User: The target is membrane-anchored ubiquitin-fold protein from Streptophytina: MASEDLIQVKFRLADGSDIGPSKYSPTTTVGSLKEMMLSQWPQENGPKTINDLKLINAGKILENDKTLAESRSPVSEVPGGIITMLAVVRPPMPDKNNEKLQDGSPKQTSCPCMIL

The starting antibody Fv, with heavy (HC) and light (LC) chains each numbered sequentially, is: VH: EVQLQQSGPELVQPGASVKISCKTSGYTFTRYDMHWVKQSHGKSLEWIGGILPGNGKTSYKQSFKDKATLTVDKSSSTAYMELNSLTSEDSAVYYCATGYSFYWGQGTLVTVSA VL: DILLTQSPAILSVSPGERVSFSCRASQSVESYLHWFQQRINGSPRLLIEYISNPASGIPSRFSGSGSGTDFTLTINSVESEDIADYYCQQHQGFKGTFGSGTKLEIK

Predicted structure:
């Protein structure tokens, strides 16, 4: 039985392919969305941890502890429409600076931004 | 430490070909696209194309499809760009970049002499 | 191909002034819009990714904004080390494009 409060989201990869769209509770965290995407990643050498991914909505990189509801951009959304978020692999980061930051893991799949 | 080390300057004659290398270290080579960028002296940056090292798939700006060929050697973590049929218009500095262009090579000067 | 138009070609400002760089895309680039700095004899340096997100290590005086087709890079208080060329870049649709650049000069 589907919930009437669900939010429809698809995730656009850099190569232009999509994961989804699928329906999510507004209380779903960004971290949980990333966990789902790790399991569904369509390409070889996908991200291994949630710290290997950025999710971007309306020009803002989303934080793992925020909910989907907190991460929406009402100004850019169409009522009843599908929210398209960008899902990208984080760039490799120098060892010294990454342990304390969200931007962390250098052990990711190839950068998807320029794949055909 | 992430490093992209490009091959040294090239002085070539018109009509020749040149192959520029970009050797990487400090990260997993197959995880990120490699991009190539041209910059003629005193001019803007121009994207040439990109390559996915894991499977060798490429994308080119239309104007470079017949000019540039991008390849990789996964065993040495090295990307290559070959430029063919060189003319004076190809004289430029050429950069490789990876990690959403967060890391750039030092540039390779190609001079096509008359 | 998507065209990125940067204006003006040259900005001349005094130290401490606020300066803004304009980039206009010929069609929507979603959030695939980035800004780079290039000092003389240097390689390009990523400043802002995905419209408004400073790259690691970028001073807080740099910010990005915009949406759709109109984008702005701002330096809140220009310093002498900011003398450089500034480029916008997009890569939506599997094709990368740089703008023509804006040169920042300090009076």
């Amino acid at each position: 039985m589907a919930s009437e409060d669900l939010i429809q989201v698809k995730f656009r990869l850099a190569d232009g392919s999509d994961i989804g769209p699928s329906k999510y509770s507004p209380t779903t965290t960004v971290g949980s969305l990333k966990e789902m995407m790790l399991s569904q990643w369509p390409q070889e050498n996908g991200p291994k941890t949630i710290n290997d991914l950025k999710l971007i909505n309306a020009g803002k990189i989303l934080e793992n502890d925020k909910t989907l509801a907190e991460s929406r951009s009402p100004v850019s959304e169409v009522p009843g429409g599908i929210i398209t978020m960008l899902a990208v692999v984080r760039p490799p980061m120098p060892d010294k600076n990454n342990e304390k930051l969200q931007d962390g893991s250098p052990k990711q799949t190839s950068c998807p931004c320029m794949i055909l | 430490e992430v490093q992209l080390q490009q091959s040294g300057p090239e002085l070539v004659q018109p009509g020749a070909s040149v192959k520029i290398s970009c050797k990487t270290s400090g990260y997993t080579f197959t995880r990120y696209d490699m991009h190539w960028v041209k910059q003629s002296h005193g001019k803007s940056l121009e994207w040439i194309g990109g390559i996915l090292p894991g499977n060798g798939k490429t994308s080119y700006k239309q104007s470079f499809k017949d000019k540039a060929t991008l390849t990789v050697d996964k065993s040495s973590s090295t990307a290559y760009m070959e430029l063919n049929s060189l003319t004076s218009e190809d004289s430029a500095v050429y950069y490789c970049a990876t990690g959403y262009s967060f890391y750039w090579g030092q540039g390779t000067l190609v001079t096509v002499s008359a | 191909d998507i065209l990125l138009t940067q204006s003006p070609a040259i900005l001349s400002v005094s130290p401490g002034e606020r300066v803004s760089f304009s980039c206009r895309a010929s069609q929507s680039v979603e959030s695939y819009l980035h800004w780079f700095q290039q000092r003389i004899n240097g390689s390009p340096r990523l400043l802002i990714e995905y419209i408004s997100n400073p790259a690691s290590g970028i001073p807080s005086r740099f910010s990005g904004s915009g949406s759709g087709t109109d984008f702005t890079l701002t330096i809140n208080s220009v310093e002498s080390e900011d003398i450089a060329d500034y480029y916008c870049q997009q890569h939506q649709g599997f094709k990368g494009t740089f703008g023509s650049g804006t040169k920042l000069e300090i009076k």

Expert: All structures and outcomes here come from computation, not from experiment.

User: True or false: in the first trial, LC Ser31→Leu is predicted to cost the antibody some binding.

Expert: True, and the predicted loss is large. In CDR-L1, LC Ser31 hydrogen-bonds to the backbone of target Gly59. Leucine is bulkier and cannot make that bond, which may be why no reliable bound arrangement emerges.

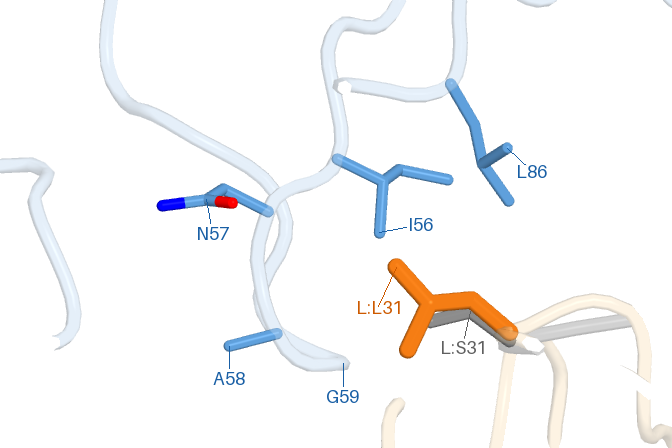
LC Ser31→Leu, with the old side chain gray, the new one orange and target residues including Ile56, Gly59 and Leu86 blue. Here and below, any dashes link polar atoms that lie close in one sampled model; a bond that most other predictions lack is treated as absent in the text.

User: True or false: HC Tyr27→Ala makes the antibody a weaker binder in the model.

Expert: False; predicted binding barely shifts. This CDR-H1 position rests against target Pro92 with either side chain, while the antibody repositions and LC Glu49 reaches target Ile61. The ring seems dispensable, but the start remains the running best.

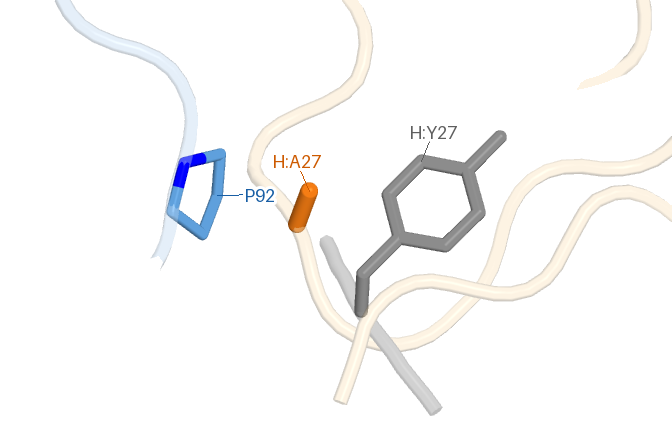
HC Tyr27→Ala beside target Pro92.

User: Is predicted binding enhanced by HC Tyr100→Gly?

Expert: Yes, enhanced, and this becomes the running best. In CDR-H3, the tyrosine lies against target Val88 and hydrogen-bonds to the Val89 backbone; glycine only grazes target Arg90 and Ile115.

The antibody resettles. HC Tyr27 moves from target Pro92 to Met93 and Pro94, HC Tyr32 trades packing on target Val89 for a hydrogen bond to the Pro92 backbone, and HC Tyr103 leaves target Pro92. Removing the ring may let the neighbors fit this loop better.

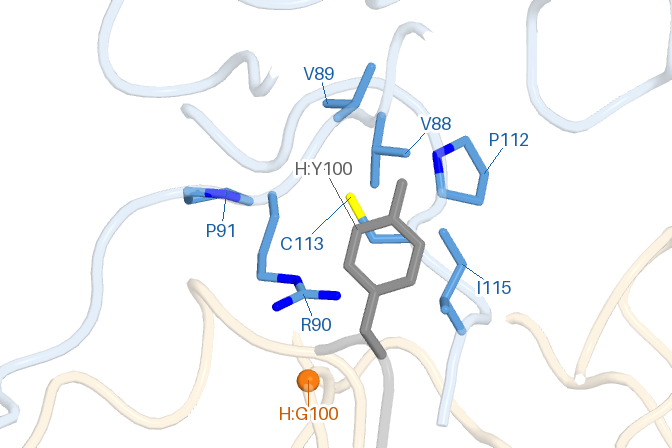
HC Tyr100→Gly among target residues including Val88, Val89, Arg90 and Ile115.

User: Compare LC His91→Asp with the running best: which is expected to bind more tightly?

Expert: The aspartate variant is predicted to, so the mutation is carried forward. Both side chains sit against target Ile115 from CDR-L3. The smaller, acidic one shows no new contact in this comparison, leaving the gain unexplained.

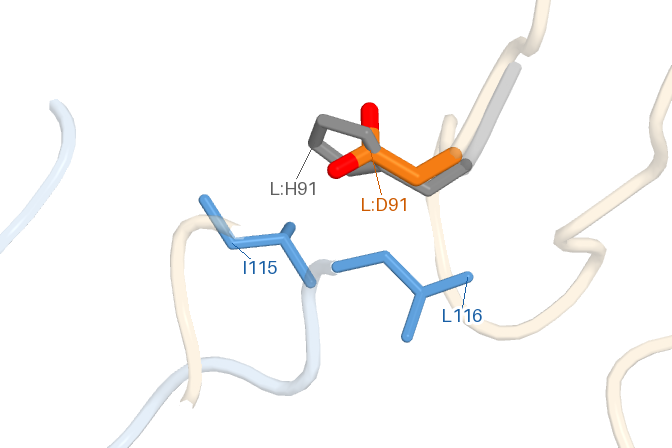
LC His91→Asp near target Ile115 and Leu116.

User: True or false: LC Ile51→Val would give up some predicted binding.

Expert: False; predicted binding is retained, and the running best stands. The antibody shifts, but valine covers target Gly59 from CDR-L2 as isoleucine does. Either branched hydrophobic residue appears sufficient.

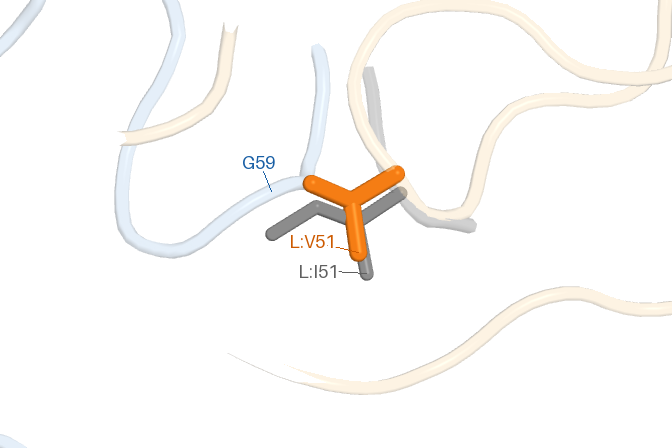
LC Ile51→Val beside target Gly59.

User: True or false: the model makes LC Tyr32→Glu a weaker binder.

Expert: True, it is predicted to be much weaker. Glutamate in CDR-L1 still meets target Leu86, but a charge is probably a poor substitute for a ring against that hydrophobic side chain. As the complex rearranges, HC Tyr32 loses its hydrogen bonds to the backbone of target Pro92 and Met93, and HC His35 leaves target Leu116.

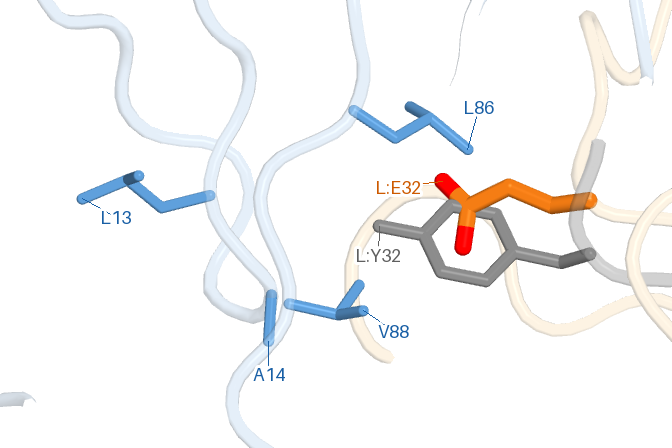
LC Tyr32→Glu near target Leu13, Ala14, Leu86 and Val88.

User: Does HC Phe102→Val enhance computed binding?

Expert: No, it is essentially unaltered, and the mutation is not kept. The CDR-H3 phenylalanine leans on target Met93, whereas valine finds no lasting partner. The antibody moves and loses contacts with target Leu116, but HC Val2 picks up target Met93, perhaps compensating.

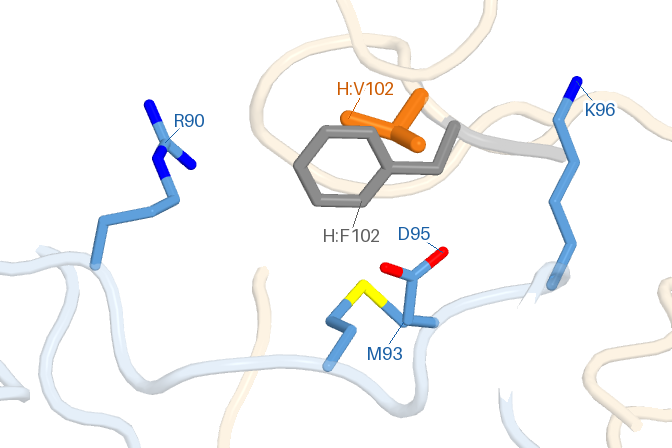
HC Phe102→Val near target Arg90, Met93, Asp95 and Lys96.

User: Which is modelled to bind more tightly, LC Ser31→Thr or the running best?

Expert: The running best, by a wide predicted margin. Threonine keeps a hydroxyl that could in principle bond to the backbone of target Gly59, yet no dependable complex emerges. Taken with the leucine result, this suggests that even an extra methyl crowds the site.

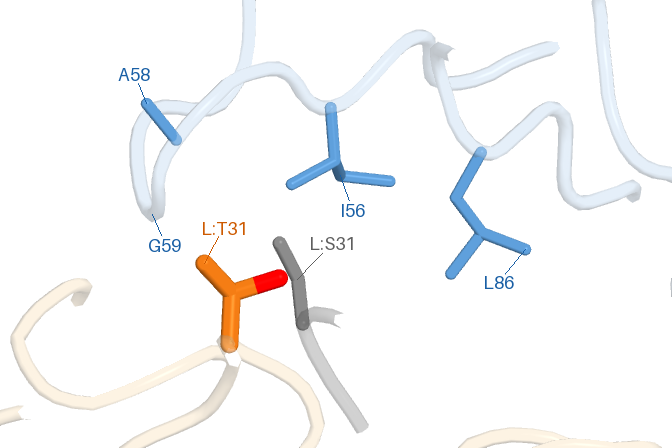
LC Ser31→Thr near target Ile56, Ala58, Gly59 and Leu86.

User: True or false: LC Asn53→Phe comes at a cost in predicted binding.

Expert: True, a large predicted cost. This CDR-L2 asparagine hydrogen-bonds to the backbone of target Gly59 and Ile61 while nestling against Lys60 and Ile61. Phenylalanine has no polar group for that exposed backbone, which may explain why the model cannot place the antibody with confidence.

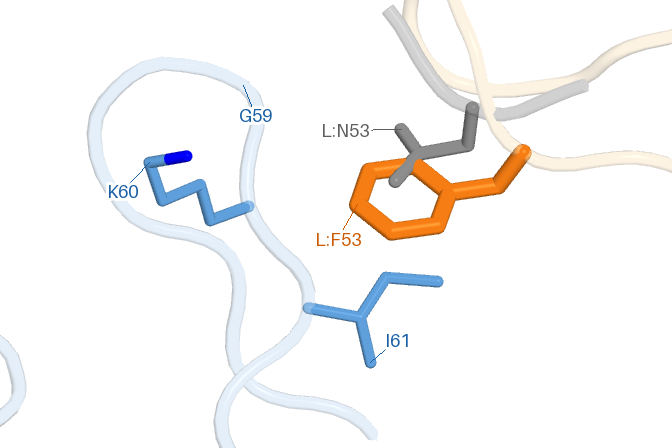
LC Asn53→Phe beside target Gly59, Lys60 and Ile61.

User: True or false: LC Tyr50→Pro is expected to make a weaker binder.

Expert: True, far weaker in the prediction. The tyrosine covers a hydrophobic patch formed by target Ile56, Ile61 and Val88. With proline, no convincing bound structure appears. The cause could be the missing ring, a distorted CDR-L2 backbone, or both.

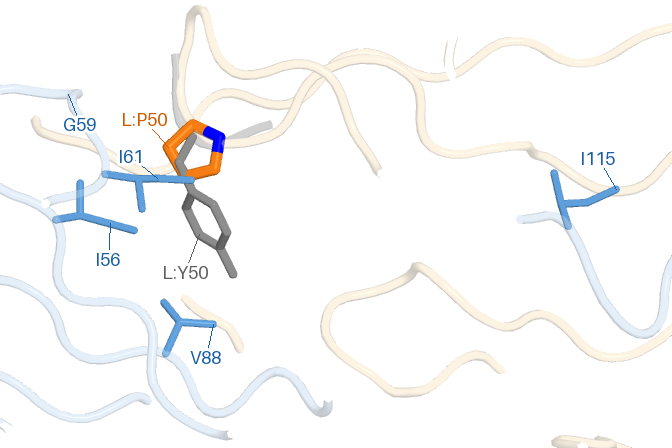
LC Tyr50→Pro near target residues including Ile56, Ile61 and Val88.

User: Is modelled binding enhanced by HC His35→Trp?

Expert: No, it stays about level, so histidine remains. From CDR-H1, it contacts Met114, Ile115 and Leu116 at the end of the target's tail. Tryptophan holds none of them steadily, and the shifted antibody loses other contacts with target Ile115 and Leu116. This grip on the tail apparently contributes little.

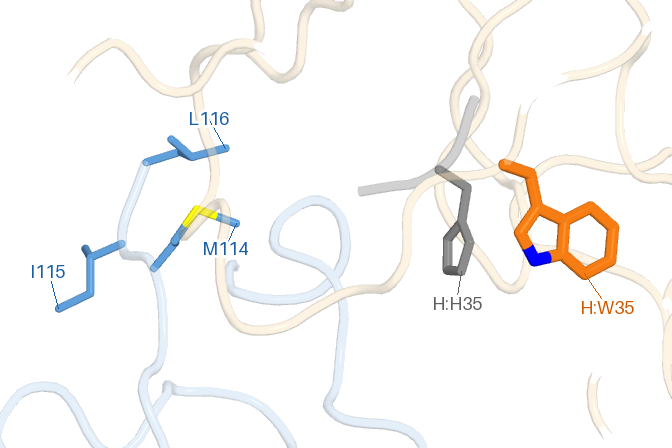
HC His35→Trp near target Met114, Ile115 and Leu116.

User: Between HC Leu52→Ile and the running best, which has the tighter predicted binding?

Expert: Neither; they look equivalent in the model, and leucine stays. It brushes target Cys111 from CDR-H2, while isoleucine brushes target Thr109. Such glancing contact probably leaves little for side-chain shape to affect.

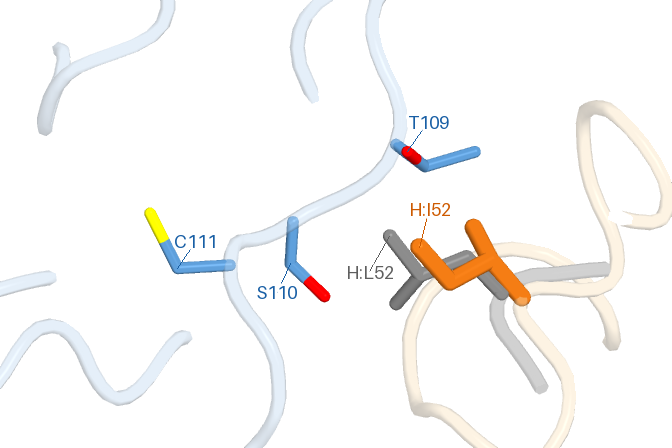
HC Leu52→Ile near target Thr109, Ser110 and Cys111.

User: True or false: LC Asn53→His would lose some computed binding.

Expert: True, the computed loss is large. Histidine still touches target Ile61 but gives up Lys60 and the hydrogen bonds to the Gly59 and Ile61 backbone. The antibody shifts, and HC Tyr32 and HC Thr98 lose contacts with target Met93. Since both a polar and a nonpolar ring fare poorly, asparagine's compact amide geometry likely matters.

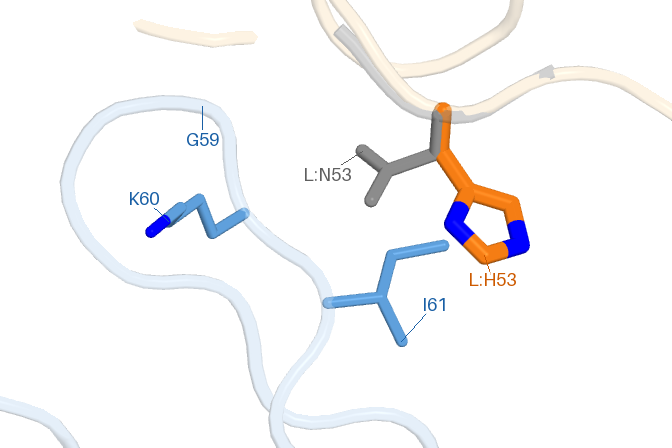
LC Asn53→His beside target Gly59, Lys60 and Ile61.

User: True or false: HC Tyr103→Asn weakens the binder in the predictions.

Expert: True, predicted binding falls sharply. The CDR-H3 tyrosine lies against target Met93, while asparagine makes no stable contact. In the shifted complex, HC Thr98 also leaves target Met93 and HC Trp47 leaves target Leu116. A short polar side chain probably cannot replace the broad face that a ring offers methionine.

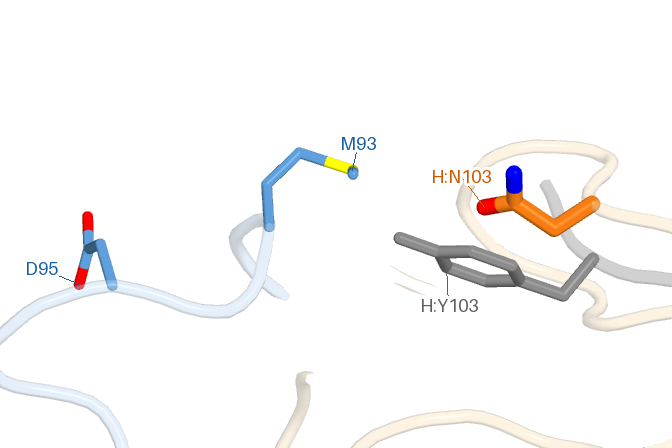
HC Tyr103→Asn near target Met93 and Asp95.

User: Is binding expected to improve with HC Leu52→Trp?

Expert: No, predicted binding is essentially unchanged, and the running best stands. Leucine's faint touch on target Cys111 gives way to no consistent contact. The antibody moves, and HC His35, HC Trp47 and LC Gln89 release target Leu116, again suggesting that those contacts are expendable.

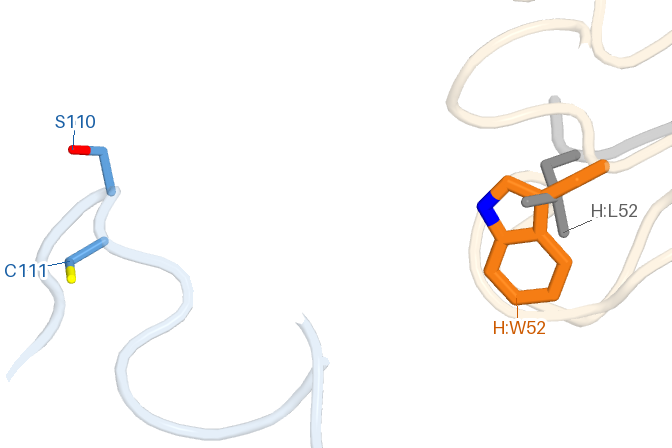
HC Leu52→Trp near target Ser110 and Cys111.

User: Compare HC Gly99→Glu with the running best: which binds more tightly in the model?

Expert: The glutamate variant is predicted to, and it becomes the running best. Glycine in CDR-H3 only skims target Arg90 and Ile115. Glutamate lies along target Arg90 and forms salt bridges with Arg90 and Lys107, a charge pairing that plausibly drives the gain.

HC Thr28 also gains hydrogen bonding to target Gln102 and contact with Gly104. In exchange, HC Tyr32 loses its bond to the target Met93 backbone, and HC His35 and HC Trp47 leave target Leu116.

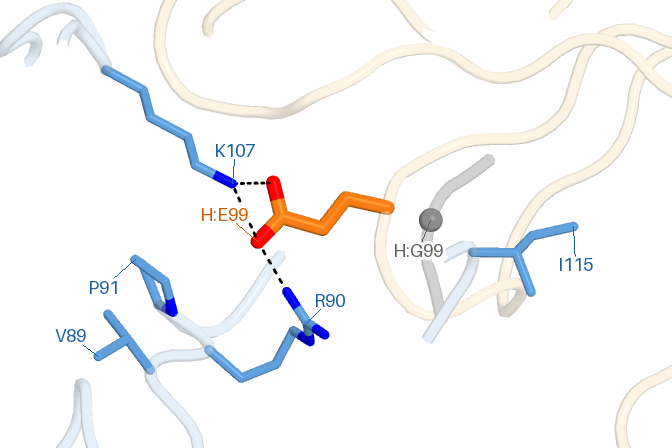
HC Gly99→Glu among target residues including Arg90, Lys107 and Ile115.

User: True or false: HC Lys57→Asn sacrifices some predicted binding.

Expert: False; predicted binding holds, though the mutation is not kept. In CDR-H2, lysine grazes target Ser110 and Pro112, and asparagine only Pro112. New contacts from HC His35 to target Met114 and HC Ser101 to target Ile115 may offset a lost salt bridge between HC Arg31 and target Asp103.

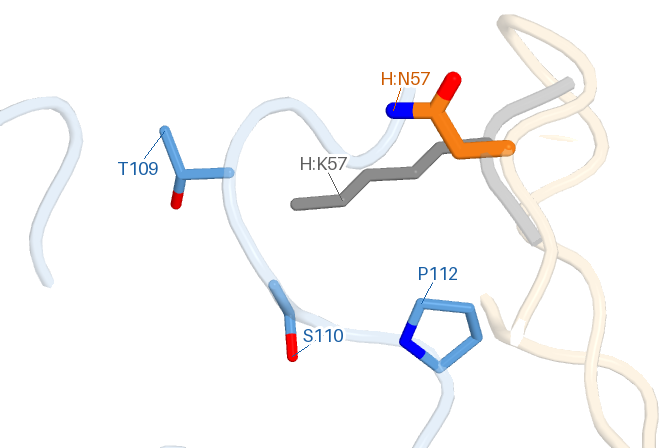
HC Lys57→Asn near target Thr109, Ser110 and Pro112.

User: True or false: HC Ile51→Ala is modelled as a weaker binder.

Expert: False; modelled binding hardly moves, and isoleucine stays. Either CDR-H2 residue only just reaches target Pro112. LC Asp91 gains a hydrogen bond to the target Ile115 backbone, while the HC Thr28 backbone loses one to target Gln102, apparently an even trade.

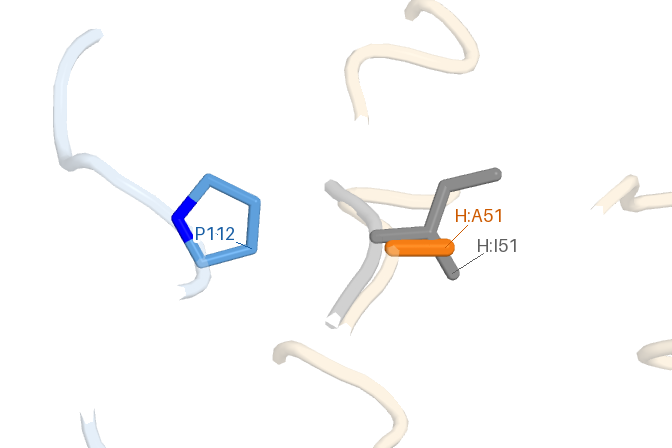
HC Ile51→Ala near target Pro112.

User: Which design is best overall?

Expert: The one carrying HC Tyr100→Gly, LC His91→Asp and HC Gly99→Glu. It is predicted to bind far better than the start, with a confidently modelled interface: VH: EVQLQQSGPELVQPGASVKISCKTSGYTFTRYDMHWVKQSHGKSLEWIGGILPGNGKTSYKQSFKDKATLTVDKSSSTAYMELNSLTSEDSAVYYCATEGSFYWGQGTLVTVSA VL: DILLTQSPAILSVSPGERVSFSCRASQSVESYLHWFQQRINGSPRLLIEYISNPASGIPSRFSGSGSGTDFTLTINSVESEDIADYYCQQDQGFKGTFGSGTKLEIK

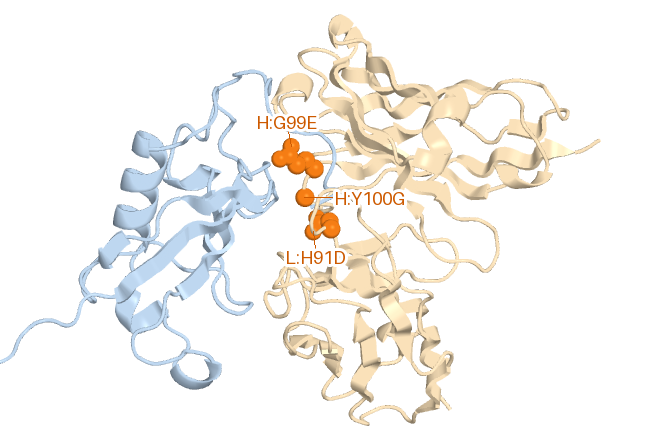
The final complex, with the target pale blue, the binder pale orange and side chains that differ from the start as orange spheres.

User: What does this target want from a binder?

Expert: The predictions favor small, well-placed polar groups against the backbone of target Gly59 and Ile61, supplied by LC Ser31 and LC Asn53. They favor aromatic cover for the hydrophobic residues: LC Tyr50 over target Ile56, Ile61 and Val88, LC Tyr32 over target Leu86, and HC Tyr103 over target Met93.

They also favor an acid at HC 99 between target Arg90 and Lys107, with glycine rather than tyrosine at HC 100. Aspartate is preferred to histidine at LC 91; it bonds to the target Leu116 backbone in the final model, though that need not explain its benefit.

The mutations tried at HC 27, 35, 51, 52, 57 and 102 and at LC 51 make little predicted difference. What the predictions advise avoiding is extra bulk at LC 31, rings at LC 53, proline at LC 50, an acid at LC 32 and a short polar side chain at HC 103.